Engineer: A tryptophan sits among other aromatic rings at this site on the bacterial very short patch repair endonuclease, with lysines and arginines nearby. The binder is a 72-residue minibinder with three helices.

Target sequence: MDHLEPKARSQLMSRVRSRNTQPEMKLRKALYARGLRYRLHAKELPGKPDIVFRTARIAIFVHGCFWHQHYGCIRAAVPKSNTAFWKKKLNGNVARDCRNREALIAIGYRVITVWECEIKTIEGLRTIVETIAHEVAEGHA

Starting binder: QLFGNVDYGNKRPVLRALRELLRLLRAGEDADDVDYLFDQVLMAADRRGVFIDEEMIEVADEFQERVDEALQ

Folding the sequences together gives this model.
């Protein structure tokens, strides 16, 4: 692979961003339809949470089960080839997730992790949306 | 296939792709997006039976250091 030209680079990164954000967009649309109003991609907050309810002080991360190692999930199995490499890589992701969560808690945020597997079905998505709605209502009190 | 022209069963094209992603990270592309793509390239190569050798680990280690700096 030679150097990407600026236009080819921009097109590649646009495709990556689109695929990377599909589960996030699915959740965002459902939250909006439920009547919840959030701020997008709070880059000033630790870990740059995907969805933020500032008044309720709730930060939401939408995580892929493999890359962020969803405990007990079949999709989080560590590969049997190159296993030492993958364990180091995936454990590094988990450690960074933990640091980000702790940093958010330290500044007064509650952190909700939404796993991609939890919102694959309409029923799962609805359950997650209602859970978030309950937490938002509690945070306004 | 995010890098559609890469032969993921061949170490050399994979290594070139990983090095290009490191260049993009150094050039200021969003660290989360580039890290995601880096991971996808490695997973595709692993699925095709490519052994992740010392040369590839060296690139991955430098990449990780730069991601950590970008997200500090």
């Amino acid at each position: 692979m030679d150097h990407l030209e600026p236009k080819a680079r921009s097109q590649l990164m646009s495709r990556v961003r689109s695929r990377n954000t599909q589960p996030e967009m699915k959740l965002r649309k459902a939250l909006y339809a439920r009547g919840l109003r959030y701020r997008l991609h709070a880059k000033e907050l630790p870990g740059k949470p995907d969805i933020v309810f500032r008044t309720a002080r709730i930060a939401i991360f939408v995580h892929g089960c493999f890359w962020h190692q969803h405990y007990g999930c079949i999709r989080a199995a560590v590969p049997k080839s190159n296993t030492a490499f993958w364990k180091k890589k995936l454990n590094g992701n988990v450690a960074r997730d933990c640091r980000n969560r702790e940093a958010l808690i330290a500044i007064g945020y509650r952190v909700i992790t939404v796993w991609e597997c939890e919102i694959k079905t309409i029923e799962g998505l609805r359950t997650i949306v209602e859970t978030i709605a309950h937490e938002v209502a509690e945070g306004h009190a | 296939q995010l890098f559609g022209n890469v032969d993921y069963g061949n170490k050399r094209p994979v290594l070139r792709a990983l090095r290009e992603l490191l260049r993009l990270l150094r050039a200021g592309e969003d660290a989360d997006d580039v890290d995601y793509l880096f991971d996808q390239v490695l997973m595709a190569a692993d699925r095709r039976g490519v052994f992740i050798d010392e040369e590839m680990i060296e690139v991955a280690d430098e990449f990780q250091e730069r991601v950590d700096e970008a997200l500090q």

How should I read the comparisons?

Analyst: The structures and the effects on binding are all computed, and none has been tested by experiment. Each variant is made from the best design so far, the incumbent, and compared with it.

Engineer: Is the M43→I variant, in binder helix 2, a stronger or weaker binder than the start?

Analyst: Weaker, by prediction. M43 rests against the target's F66, W67 and W86, and with isoleucine no reliable binding pose emerges. A shorter, branched side chain probably cannot follow those rings as flexible methionine does.

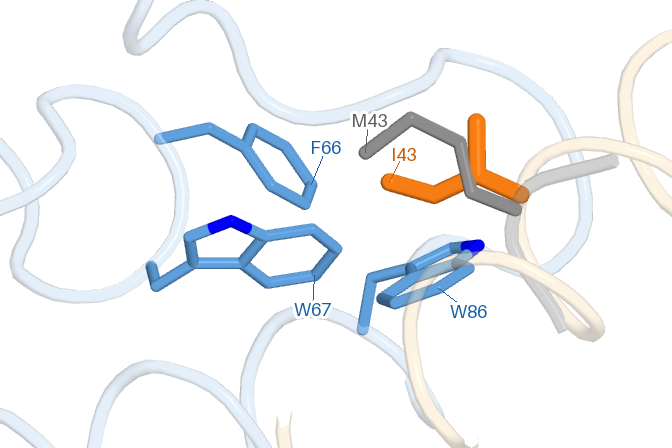
M43→I beside target F66, W67 and W86, with the old side chain gray, the new one orange and target residues blue. Here and below, any dashes link polar atoms that lie close in one sampled model; some don't hold up in repeat predictions, and the text doesn't count them.

Engineer: Does D61→Y, in helix 3, undermine what the incumbent does well?

Analyst: Yes, it is predicted to. D61 forms a salt bridge with target K88, and the variant cannot be placed with confidence. Tyrosine removes the charge and adds bulk, and either could be responsible.

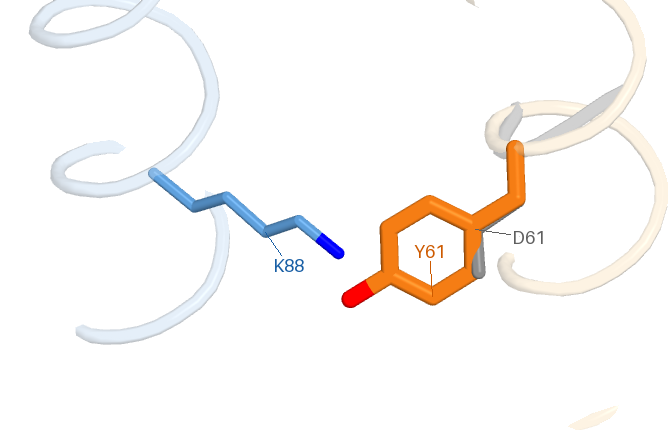
D61→Y near target K88, with the variant laid onto the earlier design's pose.

Engineer: Rank F51→D, in the loop after helix 2, against the incumbent: which binds more strongly?

Analyst: The incumbent is expected to. F51 only grazes target N82, yet the aspartate variant has no dependable pose. That contact doesn't explain the loss, though the ring may help shape the binder's own loop.

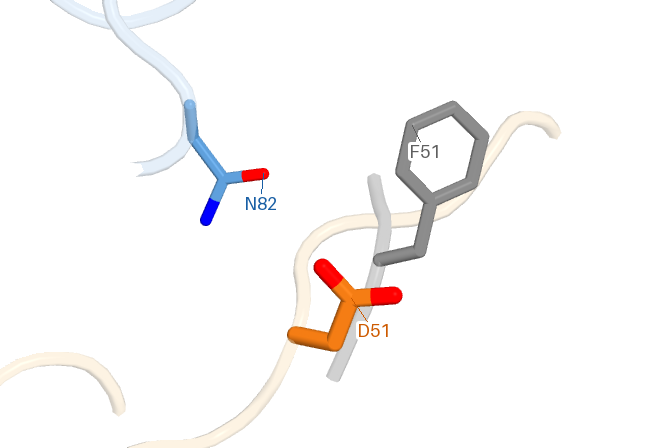
F51→D beside target N82.

Engineer: Does L42→M, in helix 2, give a stronger or weaker binder?

Analyst: Stronger, as modelled, and it becomes the incumbent. Both side chains lie against target F85 and W86, so unbranched methionine may simply fit the same rings better. Elsewhere, binder E29 and D33 now touch target M13, and binder Y36 takes over from L2 against target R19. D33 loses its salt bridge to target R17.

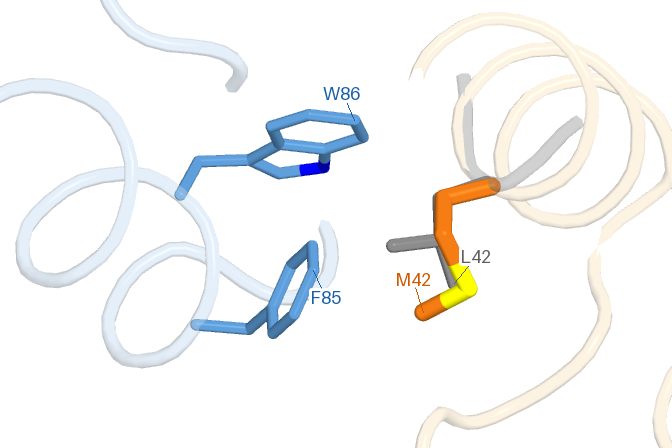
L42→M beside target F85 and W86.

Engineer: With M42 in place, does the loop change I52→L undermine the incumbent?

Analyst: Yes, predicted binding weakens. I52 lies against target N82 and F85, and its backbone hydrogen-bonds to N82. Leucine keeps no lasting contact, the pose shifts, and binder M43 leaves target W86. Branching close to the backbone may be what holds this loop in position.

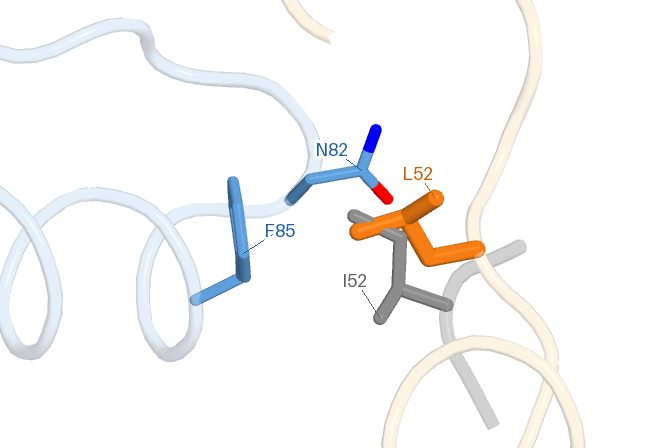
I52→L near target N82 and F85.

Engineer: Which binds more strongly, the incumbent or E29→P, in the loop after helix 1?

Analyst: The prediction favors the incumbent. E29 touches target R9 and M13 and forms a salt bridge with R9. Proline merely brushes target H3, in a different pose. Losing the charge or stiffening the loop could account for that.

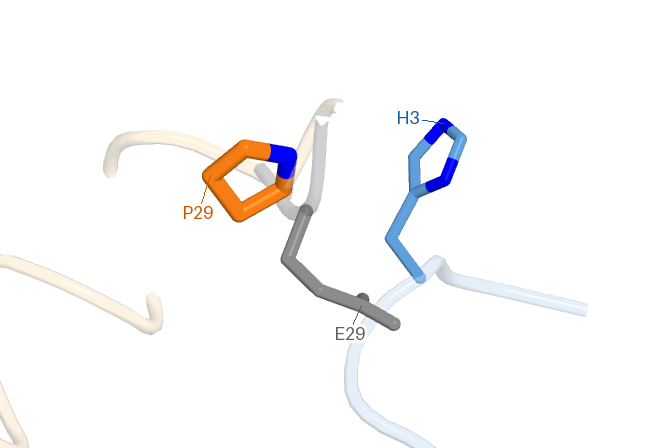
E29→P near target H3, with the old binder laid onto the new pose.

Engineer: Is D46→M, in helix 2, stronger or weaker?

Analyst: Far weaker, by prediction. D46 hydrogen-bonds to target S81, N82 and W86, whereas the variant has no trustworthy pose. A carboxylate can accept several hydrogen bonds in a small space, and methionine is presumably a poor substitute.

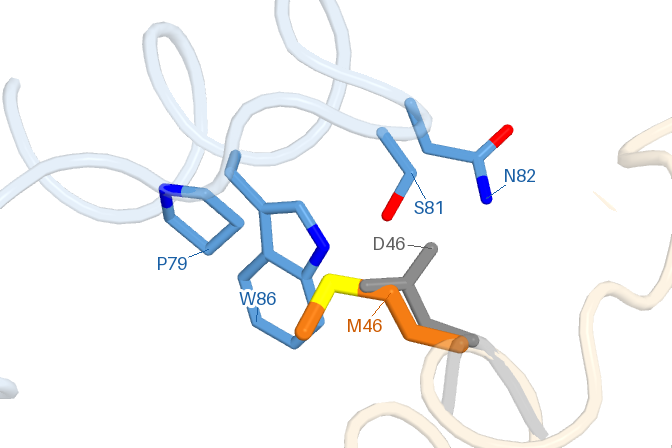
D46→M among target P79, S81, N82 and W86, with the variant laid onto the earlier design's pose.

Engineer: Does L37→Y, also in helix 2, undermine the incumbent?

Analyst: Yes, in the model it does. L37 nestles against target L12, M13 and V16. Tyrosine keeps L12 and V16 but trades M13 for target R15. Binder D32 gains a salt bridge to target K48, while binder F3 and E20 lose contacts with the target's N-terminal loop. The larger ring may nudge that segment away.

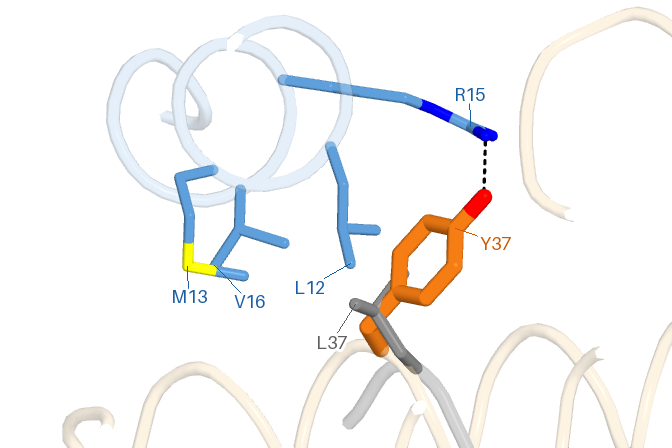
L37→Y beside target L12, M13, R15 and V16.

Engineer: Rank E20→D, in helix 1, against the incumbent.

Analyst: They look equivalent in predicted binding, so E20 stays. Glutamate touches target M1 and H3 and hydrogen-bonds to the backbone of target L4. The shorter aspartate instead pairs with target R15, in a different pose. One set of interactions may compensate for the other.

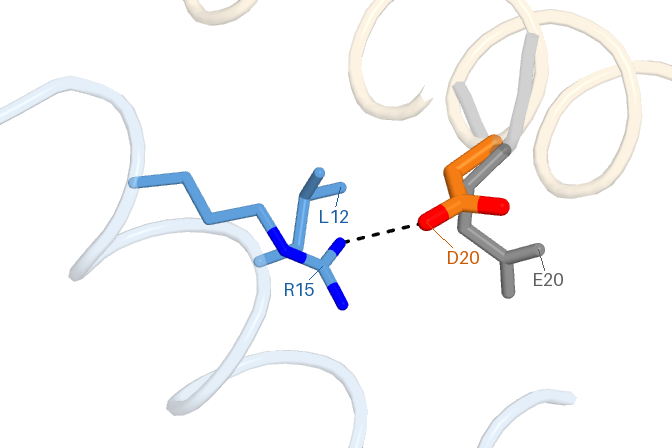
E20→D near target L12 and R15, with the old binder laid onto the new pose.

Engineer: Is A27→D, further along helix 1, stronger or weaker?

Analyst: Stronger, as computed, and the change is carried forward. Alanine scarcely reaches target R9, while aspartate sits against it and forms a salt bridge. An extra acid plausibly suits this arginine, which starts out near the binder's positive R23. Elsewhere, binder D32 pairs with target K48 and binder F38 meets target F85, though binder D33 and D46 give up some contact.

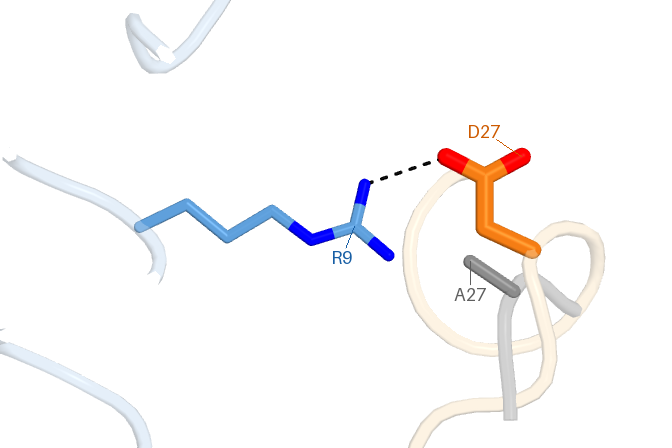
A27→D beside target R9.

Engineer: The incumbent now carries D27 and M42. Does M43→L undermine it?

Analyst: Yes, it is expected to. Methionine spans target F66, W67 and W86, but leucine reaches only W86, and binder F38 loses target F85. Since isoleucine also falls short, this position seems to need methionine's reach and flexibility as well as its hydrophobicity.

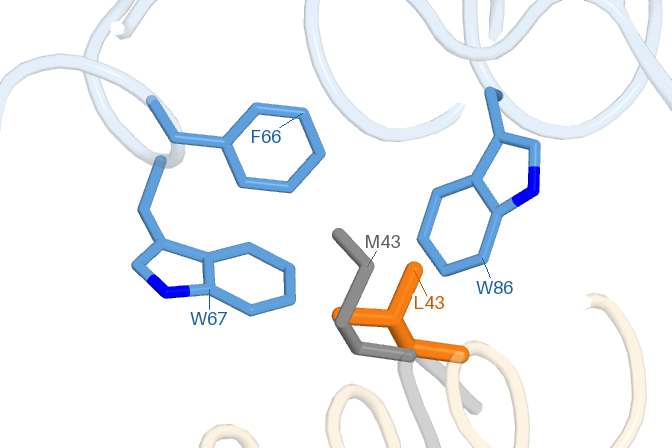
M43→L beside target F66, W67 and W86.

Engineer: Which binds more strongly, D68→V in helix 3 or the incumbent?

Analyst: The incumbent, by a wide predicted margin. D68 forms a salt bridge with target R96. Valine makes no consistent contact, and the binder sits differently. The charge pair may anchor this helix, although valine's low helix preference could also contribute.

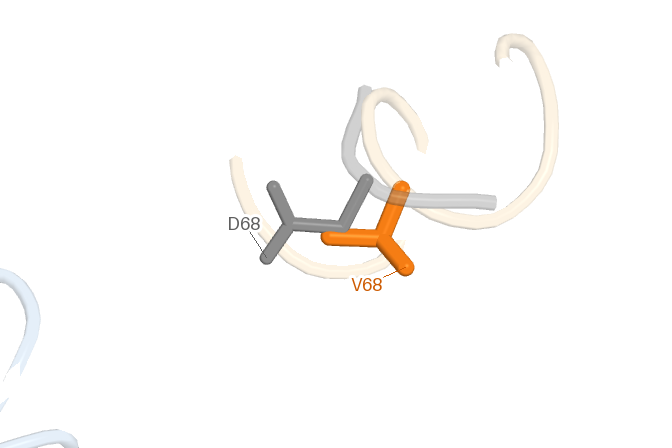
D68→V, with the old binder laid onto the new pose and no target residue close enough to be drawn.

Engineer: Is D46→L stronger or weaker than the incumbent?

Analyst: Far weaker in the prediction. Here aspartate hydrogen-bonds to target S81 and N82 and leans on target W86, while leucine leaves the pose uncertain. Together with the methionine variant, this suggests that the position needs its polar bonds, despite the aromatic neighbor.

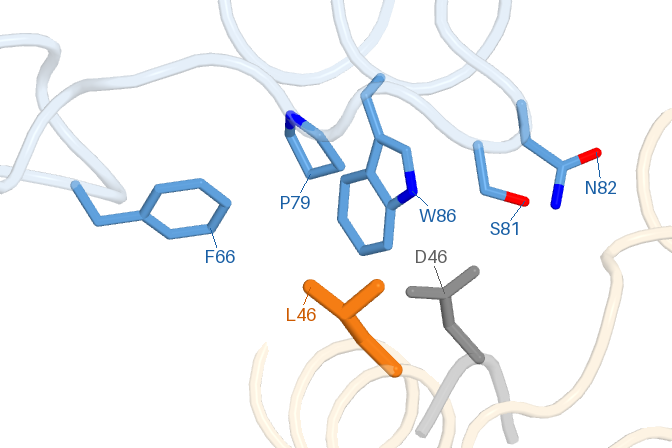
D46→L among target F66, P79, S81, N82 and W86.

Engineer: Does I57→Q, in helix 3, undermine what the incumbent does well?

Analyst: No, it is predicted to build on it, and becomes the incumbent. Isoleucine has no regular contact with the target, while glutamine lightly touches its F85 and K88. Binder D46 also regains its hydrogen bond to target W86. A long polar side chain may suit this rim, though such faint contacts explain little.

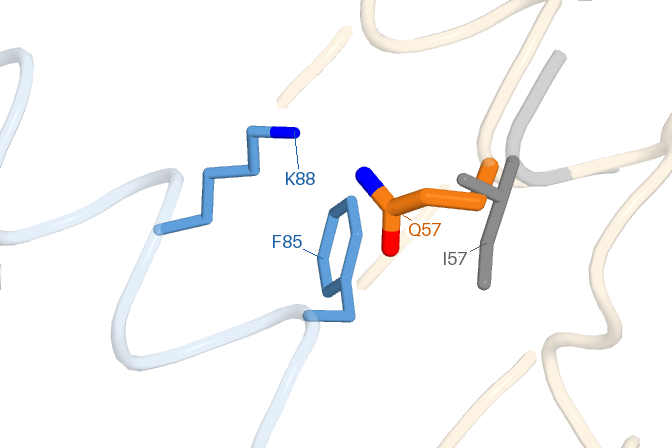
I57→Q near target F85 and K88.

Engineer: Rank Q57→V against that new incumbent.

Analyst: The incumbent is modelled to bind more strongly. Valine loses the light touch on target F85 and K88, and the hydrogen bond from binder D46 to target W86 disappears. Isoleucine lacks that bond too, so glutamine may help indirectly, or simply by favoring a helix more than either.

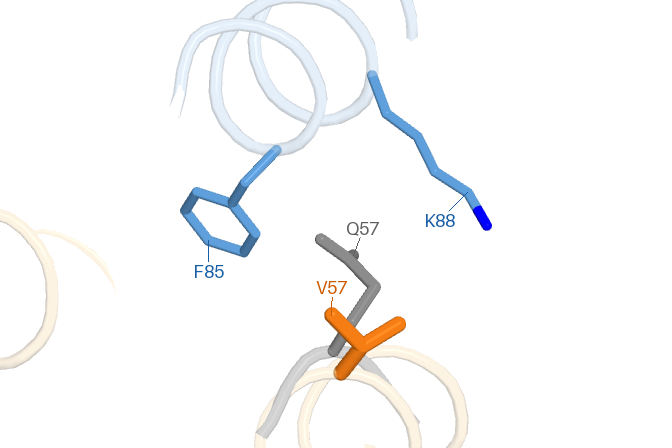
Q57→V near target F85 and K88.

Engineer: Is M42→L, which restores the starting residue, stronger or weaker?

Analyst: Far weaker, as computed. Methionine now touches only target F85, while leucine touches both F85 and W86, so the local contacts don't explain it. Further away, binder D30 and D32 lose their salt bridges to target K48, and binder D33 switches from target R19 to R17. Methionine may seat helix 2 better as a whole.

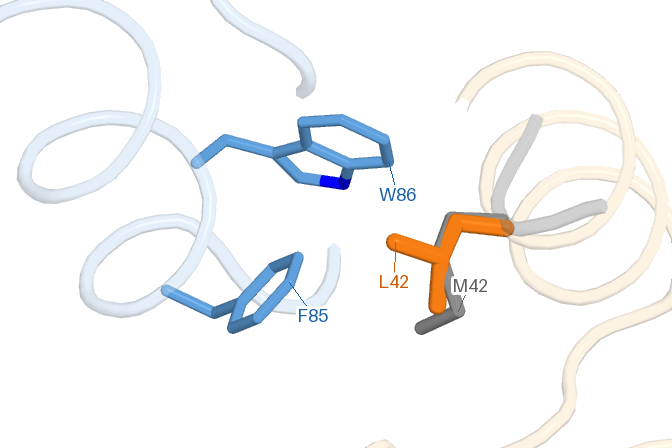
M42→L beside target F85 and W86.

Engineer: Which design comes out best overall?

Analyst: The one carrying A27→D/L42→M/I57→Q. It is predicted to bind far better than the start, and its interface is modelled with confidence.

Its sequence: QLFGNVDYGNKRPVLRALRELLRLLRDGEDADDVDYLFDQVMMAADRRGVFIDEEMQEVADEFQERVDEALQ

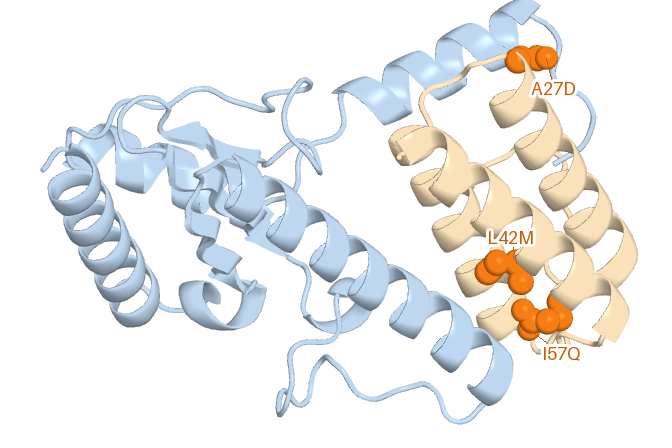
The whole final complex, with the target pale blue, the binder pale orange and the side chains of A27→D/L42→M/I57→Q as orange spheres.

Engineer: So what does this target want from a binder?

Analyst: The predictions favor flexible hydrophobic side chains against the aromatic patch: binder M42 on target F85, and binder M43 on target W67 and W86. Beside them, they favor aspartate at 46, hydrogen-bonding to target S81, N82 and W86, and isoleucine at 52 against target N82 and F85. Leucine at 37 suits target L12, M13 and V16.

Around that center, they favor acids facing the target's basic residues: binder D27 and E29 at target R9, D61 at target K88, and D68 at target R96 and R99. Glutamine is preferred at 57 and phenylalanine at 51, while position 20 accepts either acid.

They count against branched side chains at 42, 43 and 57, tyrosine at 37, leucine at 52 and proline at 29. Above all, they disfavor hydrophobic replacements for the binder's D46 and D68.